Reading a minibinder interface with a YdhG-like protein

The target is a YdhG-like domain-containing protein from Bacillota.

Target sequence: MVKTTYRTIQDYVQGCDEEYRGRIQDILSICRELVPDAEEKISWGLPTFLYHGYLVQVGQCKGYIGFYPGDDAIREFQEELASYKCTKTAIHLPLHEKLPLALIRRILIFCKEYNETHD

Starting minibinder sequence: QELSIEDYIEILDKLFQRFDGLAPFLIDRLYNFFEENYSNEDDEEIGRKLRSFVEQVAKAIEQYDKGRISYDELEEKVLEAFEEFLQ

The predicted pose of the binder on its target:
């Protein structure tokens, strides 16, 4: 089987279904704005940001964008995440709903500061 | 007597704890798969596939721990096993 694992985040985004690309790119842009020093790579098939350890992953899933800020962040924001499906590791951002960009930004600021103080 | 689907997910979660920050996508995908298939009356086939996947992951991690494969090769083996599981 031909593999679909991409080597760069740019290639991953270009390989996404059309309706996912803009949404994923919006999230990536926030990560880059807030944490410009983060290392970017593909890990476990997904765009991954590392900054004093694991920062976040994001990717296309069936019917939603998977946002993976880690369990500490999910616990911290659980009241604000009440309307979203969450697992231990994932926030499911439904594809046909407006992205909560302000909430995503606050979550990423939390993750950045958490990693800086627990490094 | 026989391990449940939930038991196998717990085993996978424990196996990935060493890579916790790097494998959350796979754990999320497994939960979604089981939500879509929990009402499937053919639980034996799903259980067999899950057992096979868990065994392949454990073997790949063991090979990595012994220095027989790289971290990149570990990721490749696990992703390949996961694609097989989804078929």
């Amino acid at each position: 089987m031909v593999k679909t694992t991409y080597r760069t985040i740019q290639d991953y985004v270009q390989g996404c279904d059309e309706e996912y690309r803009g949404r994923i790119q919006d999230i990536l842009s926030i990560c880059r704005e807030l944490v410009p020093d983060a290392e970017e790579k593909i890990s476990w098939g997904l765009p991954t940001f590392l900054y004093h350890g694991y920062l976040v992953q994001v990717g296309q899933c069936k019917g939603y964008i998977g946002f993976y800020p880690g369990d500490d962040a999910i616990r911290e924001f659980q009241e604000e995440l009440a309307s979203y499906k969450c697992t231990k590791t994932a926030i499911h951002l439904p594809l046909h709903e407006k992205l909560p960009l302000a909430l995503i930004r606050r979550i990423l600021i939390f993750c950045k500061e958490y990693n800086e103080t627990h490094d | 007597q026989e391990l449940s689907i939930e038991d196998y997910i717990e085993i996978l979660d424990k196996l990935f704890q060493r890579f916790d920050g790097l494998a959350p996508f796979l754990i999320d995908r497994l939960y979604n798969f089981f939500e879509e298939n929990y009402s499937n009356e053919d639980d034996e086939e799903i259980g067999r596939k899950l057992r096979s996947f868990v065994e392949q992951v454990a073997k790949a991690i063991e090979q990595y721990d012994k220095g027989r494969i790289s971290y990149d090769e570990l990721e490749e083996k696990v992703l390949e096993a996961f694609e097989e599981f989804l078929q």

All structures and binding changes here come from computational prediction, not measurement.

Q: Is p.Phe16Met/p.Asp28Glu/p.Glu75Lys a predicted upgrade over the starting binder?

A: No, it is a predicted downgrade. In the starting design, Phe16 (helix 1) and Glu75 (helix 4) lie against target Trp44, with Glu75 also hydrogen-bonding to target Ser43. Asp28 (helix 2) hydrogen-bonds to target Tyr64, Tyr68 and His92. The variant cannot be placed reliably, so the damaging replacement is unknown.

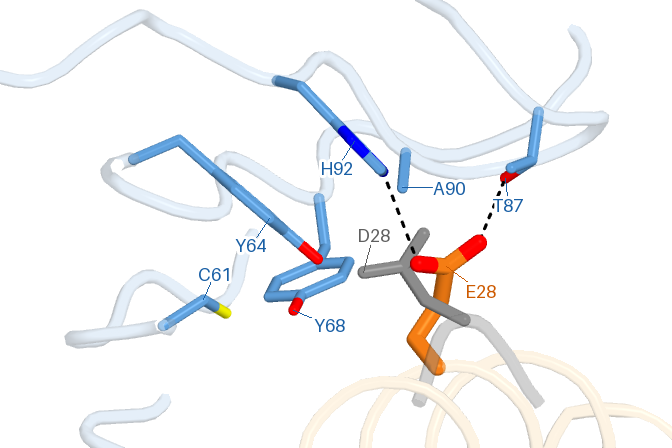
Binder p.Asp28Glu near target Tyr64, Tyr68 and His92, with the old side chain gray, the new one orange and target residues blue. In every panel, a dashed line is a polar contact in that particular model; the description keeps to bonds found in a majority of the models.

Q: Is p.Phe25Val/p.Asp28Glu/p.Glu75Leu a gain-of-affinity combination?

A: No, predicted affinity falls. Phe25, on helix 2, originally covers target Leu46, Cys61 and Tyr68, and valine offers less surface. Again no dependable complex emerges. Both variants so far lengthen Asp28, but both also alter position 75, so neither site can be singled out.

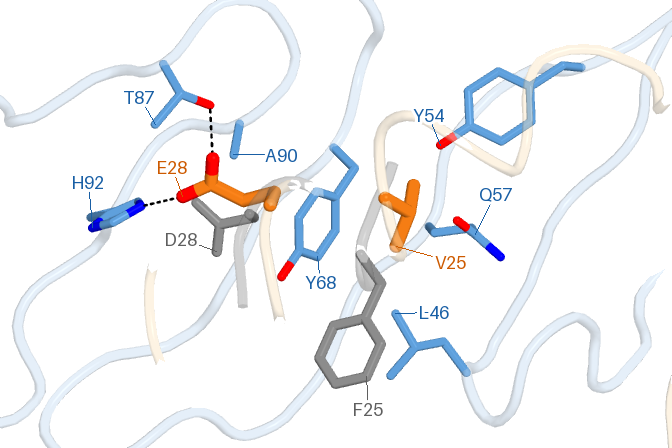
Binder p.Asp28Glu/p.Phe25Val near target Leu46, Tyr68 and His92.

Q: Claim: the p.Asn32Ile variant binds better than the running best, still the starting design. Agree or disagree?

A: Agree, it is predicted to bind better, and it becomes the running best. This helix 2 position trades a hydrogen bond with target Tyr64 for packing against target His92. Covering that ring may be worth more than a polar bond for which water competes.

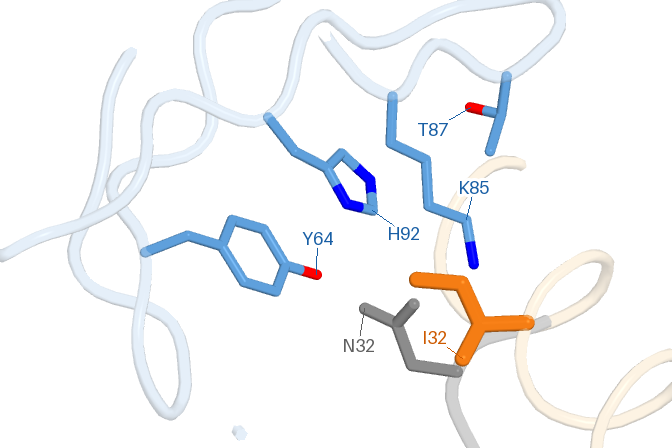
Binder p.Asn32Ile near target Tyr64 and His92.

Q: Imagine a binder that differs from the running best only by p.Leu74Val. How would its affinity compare?

A: Predicted affinity is comparable, and the replacement is not kept. Leu74, on helix 4, has no lasting target contact, and valine only grazes target Trp44. Binder Leu22 picks up packing with target Tyr54, to no evident benefit.

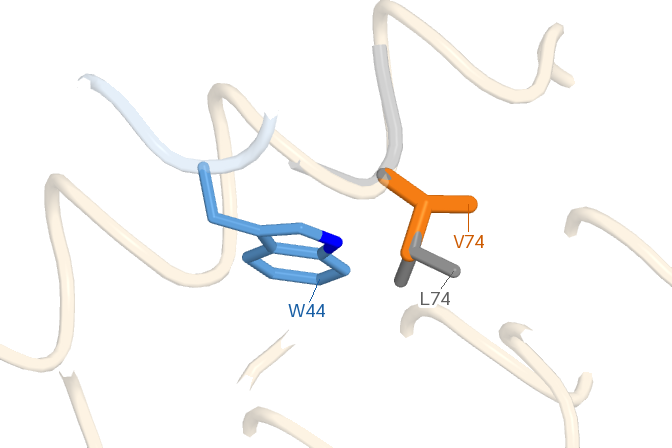
Binder p.Leu74Val beside target Trp44.

Q: What happens to binding if we go with p.Ile27Val?

A: Nothing really changes in the prediction, so Ile27 stays. Both side chains reach from helix 2 to target Thr89, suggesting that isoleucine's extra carbon is dispensable. Binder Pro24 loses contact with target Tyr68 without apparent cost.

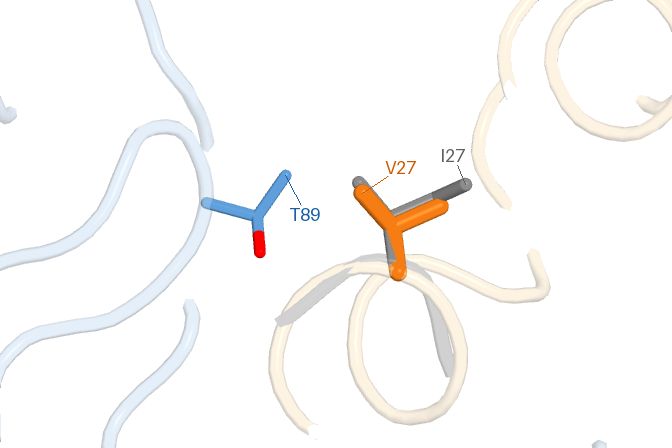
Binder p.Ile27Val beside target Thr89.

Q: What is the predicted effect of p.Gln1Ser/p.Leu22Glu/p.Tyr31Gln on binding?

A: Positive, and all three are carried forward. On helix 2, Leu22 leans on target Trp44 and bonds to it through its backbone. Glu22 instead hydrogen-bonds to target Ser43 and, through its backbone, to Gln57. Tyr31 only brushes target Lys88, whereas Gln31 bonds to that residue's backbone and packs against Thr87. Binder Asp28 also gains bonds to target Tyr64 and Tyr68, while position 1 stays uninvolved. The added polar pairing is a plausible cause, though the credit cannot be divided.

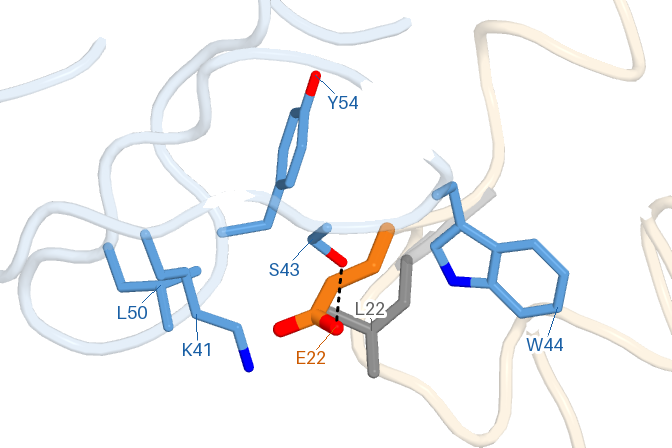
Binder p.Leu22Glu near target Lys41, Ser43 and Trp44.

Q: Is p.Asp72Glu/p.Glu75Gln an upgrade over the running best?

A: Yes, a predicted upgrade, and both helix 4 replacements are kept. Position 72 has no steady target contact either way. Gln75 gives up the bond to target Ser43 but retains packing on Trp44 and a bond to its backbone. A neutral amide may be easier to bury there than a charge, but the contacts alone do not explain the gain.

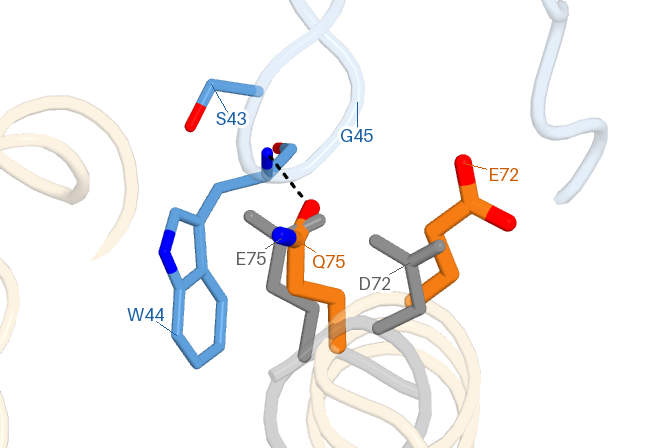
Binder p.Glu75Gln/p.Asp72Glu with target Ser43, Trp44 and Gly45.

Q: Is p.Ala23Tyr/p.Gln31Glu a gain-of-affinity pair?

A: No, it reduces predicted affinity and is dropped. Glu31 reproduces the glutamine's contacts with target Thr87 and Lys88. Ala23, on helix 2, fits against target Trp44, but tyrosine merely skims Trp44 and Gln57. Binder Asp28 also loses its bond to target Tyr68. The ring may be too bulky, although the new charge could contribute.

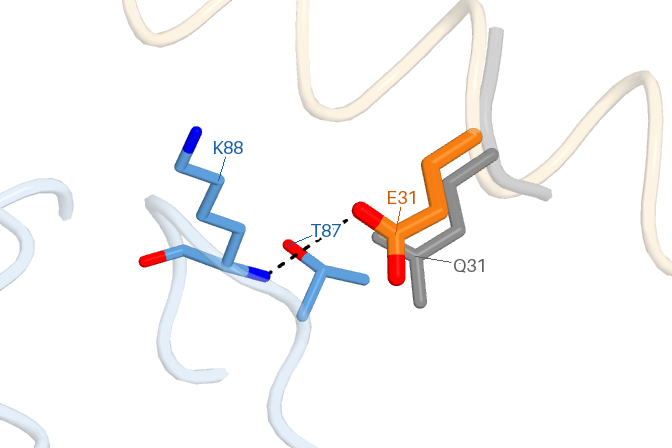
Binder p.Gln31Glu near target Thr87 and Lys88.

Q: Claim: the p.Glu22Ser/p.Phe25Met/p.Leu74Tyr/p.Gln75Ser variant beats the running best. Agree or disagree?

A: Disagree; predicted binding is about equal, so nothing is adopted. In the running best, Glu22 now also forms a salt bridge with target Lys41. Serine swaps all its contacts for a backbone bond to target Trp44. Met25 misses target Cys61, Ser75 loses the bond to Trp44's backbone, and binder Phe19 and Tyr71 stop packing on that tryptophan. Tyr74 does settle against it, perhaps offsetting these losses.

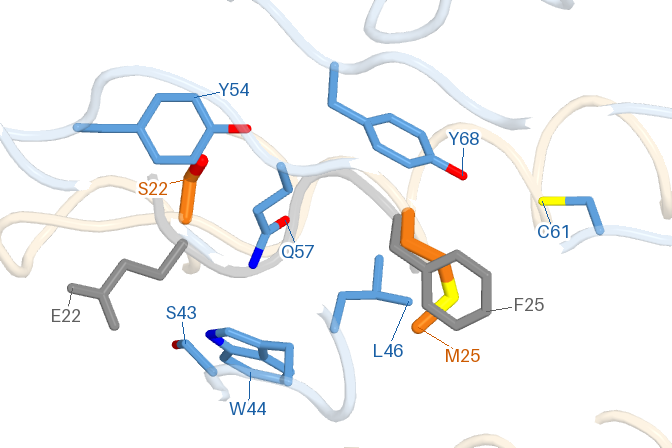
Binder p.Phe25Met/p.Glu22Ser near target Ser43, Trp44, Leu46 and Tyr68.

Q: Imagine the running best with only p.Asp13Asn/p.Ile27Leu/p.Leu74Ile/p.Glu76Leu added. How would its affinity compare?

A: Modelled affinity is roughly unchanged, and the running best stands. Asn13, on helix 1, forfeits a salt bridge with target Lys88, while Leu76, on helix 4, finds target Thr4. Leu27 still meets target Thr89 and Ile74 still grazes Trp44, so these two positions seem tolerant of similar hydrophobic residues.

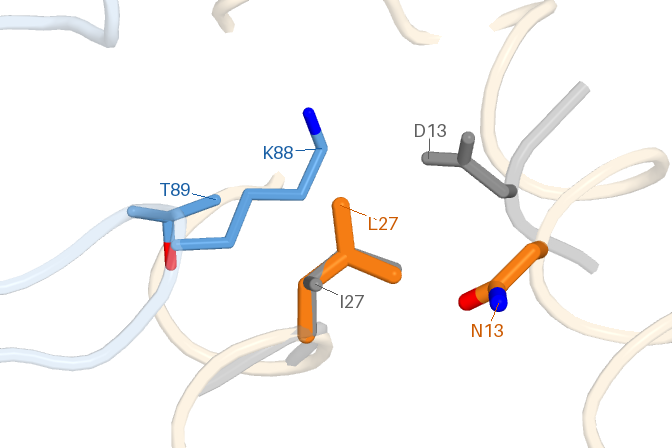
Binder p.Ile27Leu/p.Asp13Asn near target Lys88 and Thr89.

Q: What happens to binding if we go with p.Glu22Asp?

A: Predicted binding gets weaker, so Glu22 stays. Aspartate keeps the bonds to target Ser43 and Gln57 and touches Trp44, but loses the Lys41 salt bridge, probably because it is one carbon shorter. Binder Phe19 and Tyr71 also lose packing on Trp44, and Phe25 on target Cys61. Since serine was tolerated in a combination, the cost may lie partly in this wider shift.

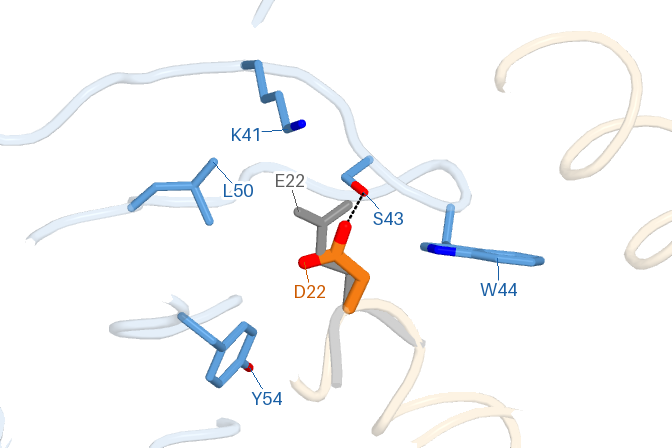
Binder p.Glu22Asp near target Lys41, Ser43 and Trp44.

Q: What is the predicted effect of p.Leu79Tyr on binding?

A: Negative, and it is discarded. Like leucine, tyrosine at this helix 4 position packs against target Trp44, and it adds a bond to that residue's backbone and contact with Val2. Yet binder Phe19 and Tyr71 lose their packing on Trp44, and binder Asp13 approaches the like-charged target Asp71. The larger ring seems to unsettle its neighbours, despite a new salt bridge from binder Glu10 to target Lys88.

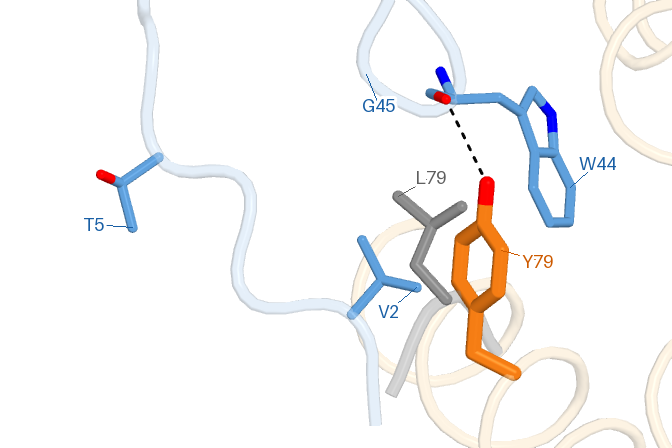
Binder p.Leu79Tyr near target Val2 and Trp44.

Q: Is p.Ile27Gln/p.Glu35Gln/p.Tyr71Ile/p.Leu79Thr an upgrade over the running best?

A: No, it is a large predicted downgrade, with no trustworthy pose, and is set aside. In the running best, Ile27 meets target Thr89 and Glu35 (helix 2) pairs with target Lys85. Tyr71 and Leu79 (helix 4) both pack on target Trp44, with Tyr71 hydrogen-bonding to it too. Removing a charge and so much nonpolar surface together may leave too little to anchor the binder.

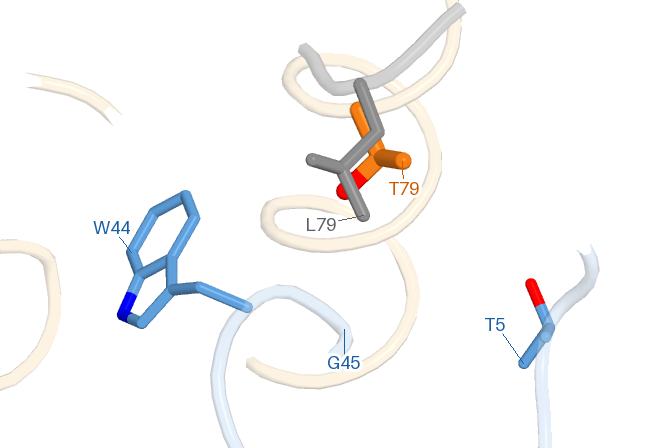
Binder p.Leu79Thr near target Trp44 and Gly45.

Q: Is p.Asp13Glu a gain-of-affinity replacement?

A: No, computed affinity is essentially unchanged, and Asp13 remains. Glutamate loses the salt bridge to target Lys88 and finds no other steady partner. As the earlier Asn13 variant hinted, this pairing appears to add little.

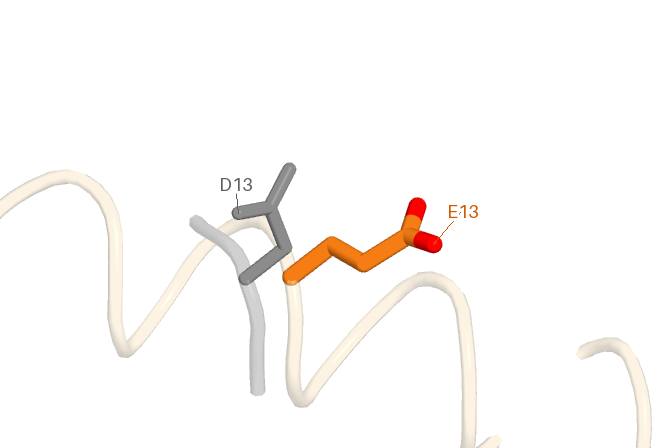
Binder p.Asp13Glu, with the old binder laid onto the new pose and no target residue close enough to draw.

Q: Claim: the p.Ile27Val/p.Arg29Lys/p.Glu35Lys/p.Leu79Ile variant binds better than the running best. Agree or disagree?

A: Disagree; it is predicted to bind far worse and is rejected. Val27 and Ile79 keep their packing on target Thr89 and Trp44, and Lys29 (helix 2) bonds to target Tyr64, which arginine only brushed. However, Lys35 loses the salt bridge to target Lys85, binder Asp28 loses its bonds to target Tyr64 and Tyr68, and Phe25 leaves target Cys61. The charge reversal is a reasonable suspect, but it is not tested alone.

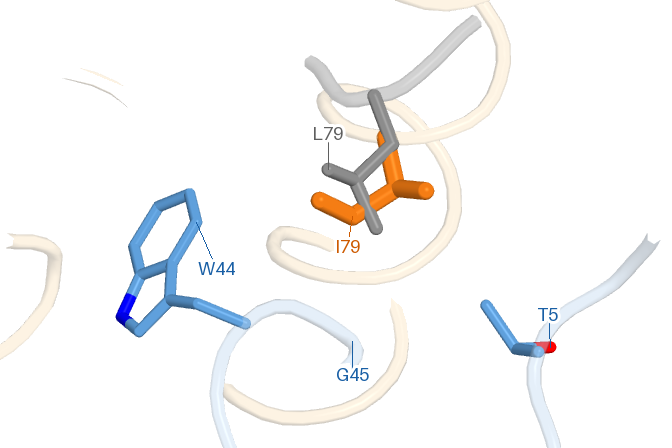
Binder p.Leu79Ile near target Trp44 and Gly45.

Q: Imagine a binder that differs from the running best only by p.Pro24Lys. How would its affinity compare?

A: Its predicted affinity is higher, making it the running best. Pro24, on helix 2, packs against target Tyr54, Gln57, Tyr68 and Thr89. Lysine keeps only the Thr89 contacts, including a backbone hydrogen bond, but reaches target Asp71 to form a salt bridge. Binder Glu22 gains packing on target Tyr54, and Phe25 trades target Cys61 for Trp44. Together these apparently outweigh the loss of Asp28's bonds to target Tyr64 and Tyr68.

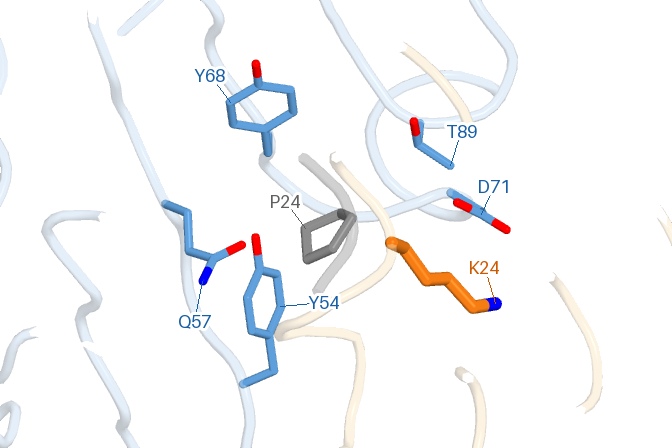
Binder p.Pro24Lys near target Tyr68, Asp71 and Thr89.

Q: What happens to binding if we go with p.Gln75Thr?

A: It weakens in the model, so Gln75 stays. Threonine still touches target Trp44 but no longer bonds to its backbone, probably for lack of reach. Binder Tyr71 loses packing on Trp44, and the salt bridge from Lys24 to target Asp71 disappears. These shifts may matter too, since Ser75 lost the same bond in a variant that held level.

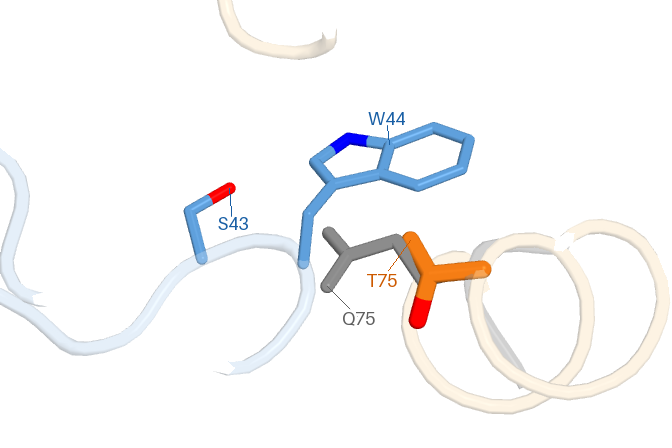
Binder p.Gln75Thr near target Ser43 and Trp44.

Q: What is the predicted effect of p.Asp28Ser/p.Tyr71Ala on binding?

A: Negative, and by a wide margin, so neither is kept. No reliable complex is predicted. In the running best, Asp28 hydrogen-bonds to target Thr87 and His92 and nestles against Tyr68 and Ala90, while binder Tyr71 holds target Trp44. Shrinking both probably weakens two separate anchors at once.

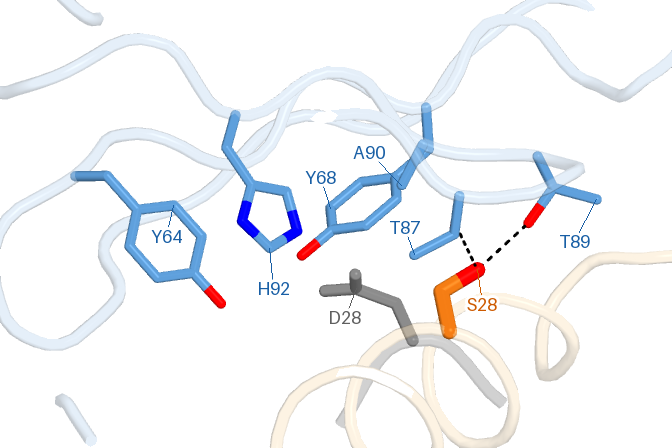
Binder p.Asp28Ser near target Tyr68, Thr87, Ala90 and His92.

Q: Is p.Phe25Pro/p.Arg29Met/p.Ile32His/p.Ser39Lys an upgrade over the running best?

A: Yes, it is a predicted upgrade, and all four are kept. Pro25 retains target Leu46 and Tyr68, exchanging Trp44 for Gln57. Met29 packs against target Leu46 and Cys61, where arginine had no steady contact. His32 still meets target His92, adding packing on Tyr64 and a bond to the Lys62 backbone. Lys39, in a loop, contributes no lasting contact.

Binder Asp28 regains its bonds to target Tyr64 and Tyr68, although Lys24 loses its salt bridge and backbone bond, and Asp13 its salt bridge. Proline and methionine may share the hydrophobic patch better than phenylalanine covered it alone, but no replacement is isolated.

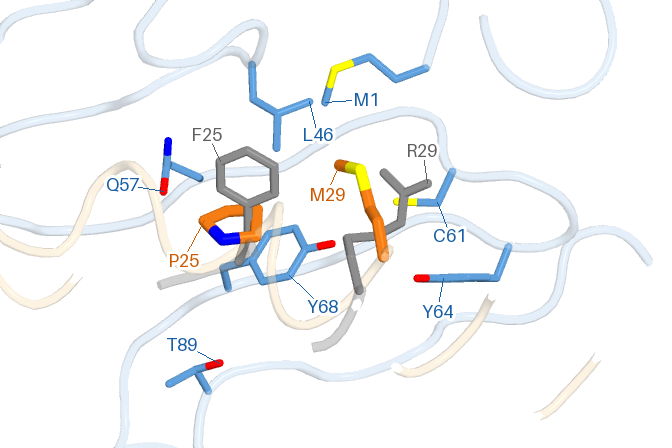
Binder p.Phe25Pro/p.Arg29Met near target Leu46, Gln57, Cys61 and Tyr68.

This variant is the best overall, with a confidently modelled interface and far better predicted binding than the starting design.

Final sequence: SELSIEDYIEILDKLFQRFDGEAKPLIDMLQHFFEENYKNEDDEEIGRKLRSFVEQVAKAIEQYDKGRISYEELQEKVLEAFEEFLQ

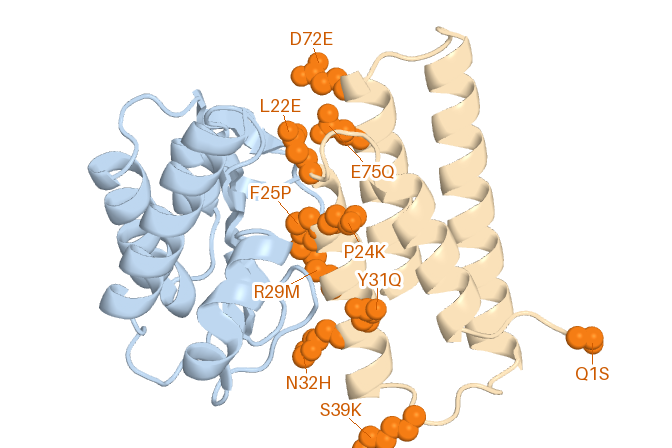
The final complex, with the target pale blue, the binder pale orange and side chains that differ from the start as orange spheres.

The predictions favor a binder that surrounds target Trp44 with close-fitting side chains: Phe19, a small Ala23, Tyr71, Leu74, Val78 and Leu79, with Gln75 bonding to the tryptophan's backbone. Along helix 2, they favor a long acid at 22 for target Lys41 and Ser43, nonpolar residues at 25 and 29 over target Leu46, and Asp28 among target Tyr64, Tyr68 and His92. Position 32 does well packing against His92, and an acid at 35 pairs with target Lys85. Lysine is preferred to proline at 24, though its salt bridge does not persist, and positions 13, 27 and 74 tolerate conservative changes.

The clearest things to avoid, because they lower predicted affinity on their own, are aspartate at 22, threonine at 75 and tyrosine at 79. Every variant replacing binder Asp28, Glu35 or Tyr71 also fares worse, as does the one with a bulky residue at 23, but those warnings rest on combined replacements.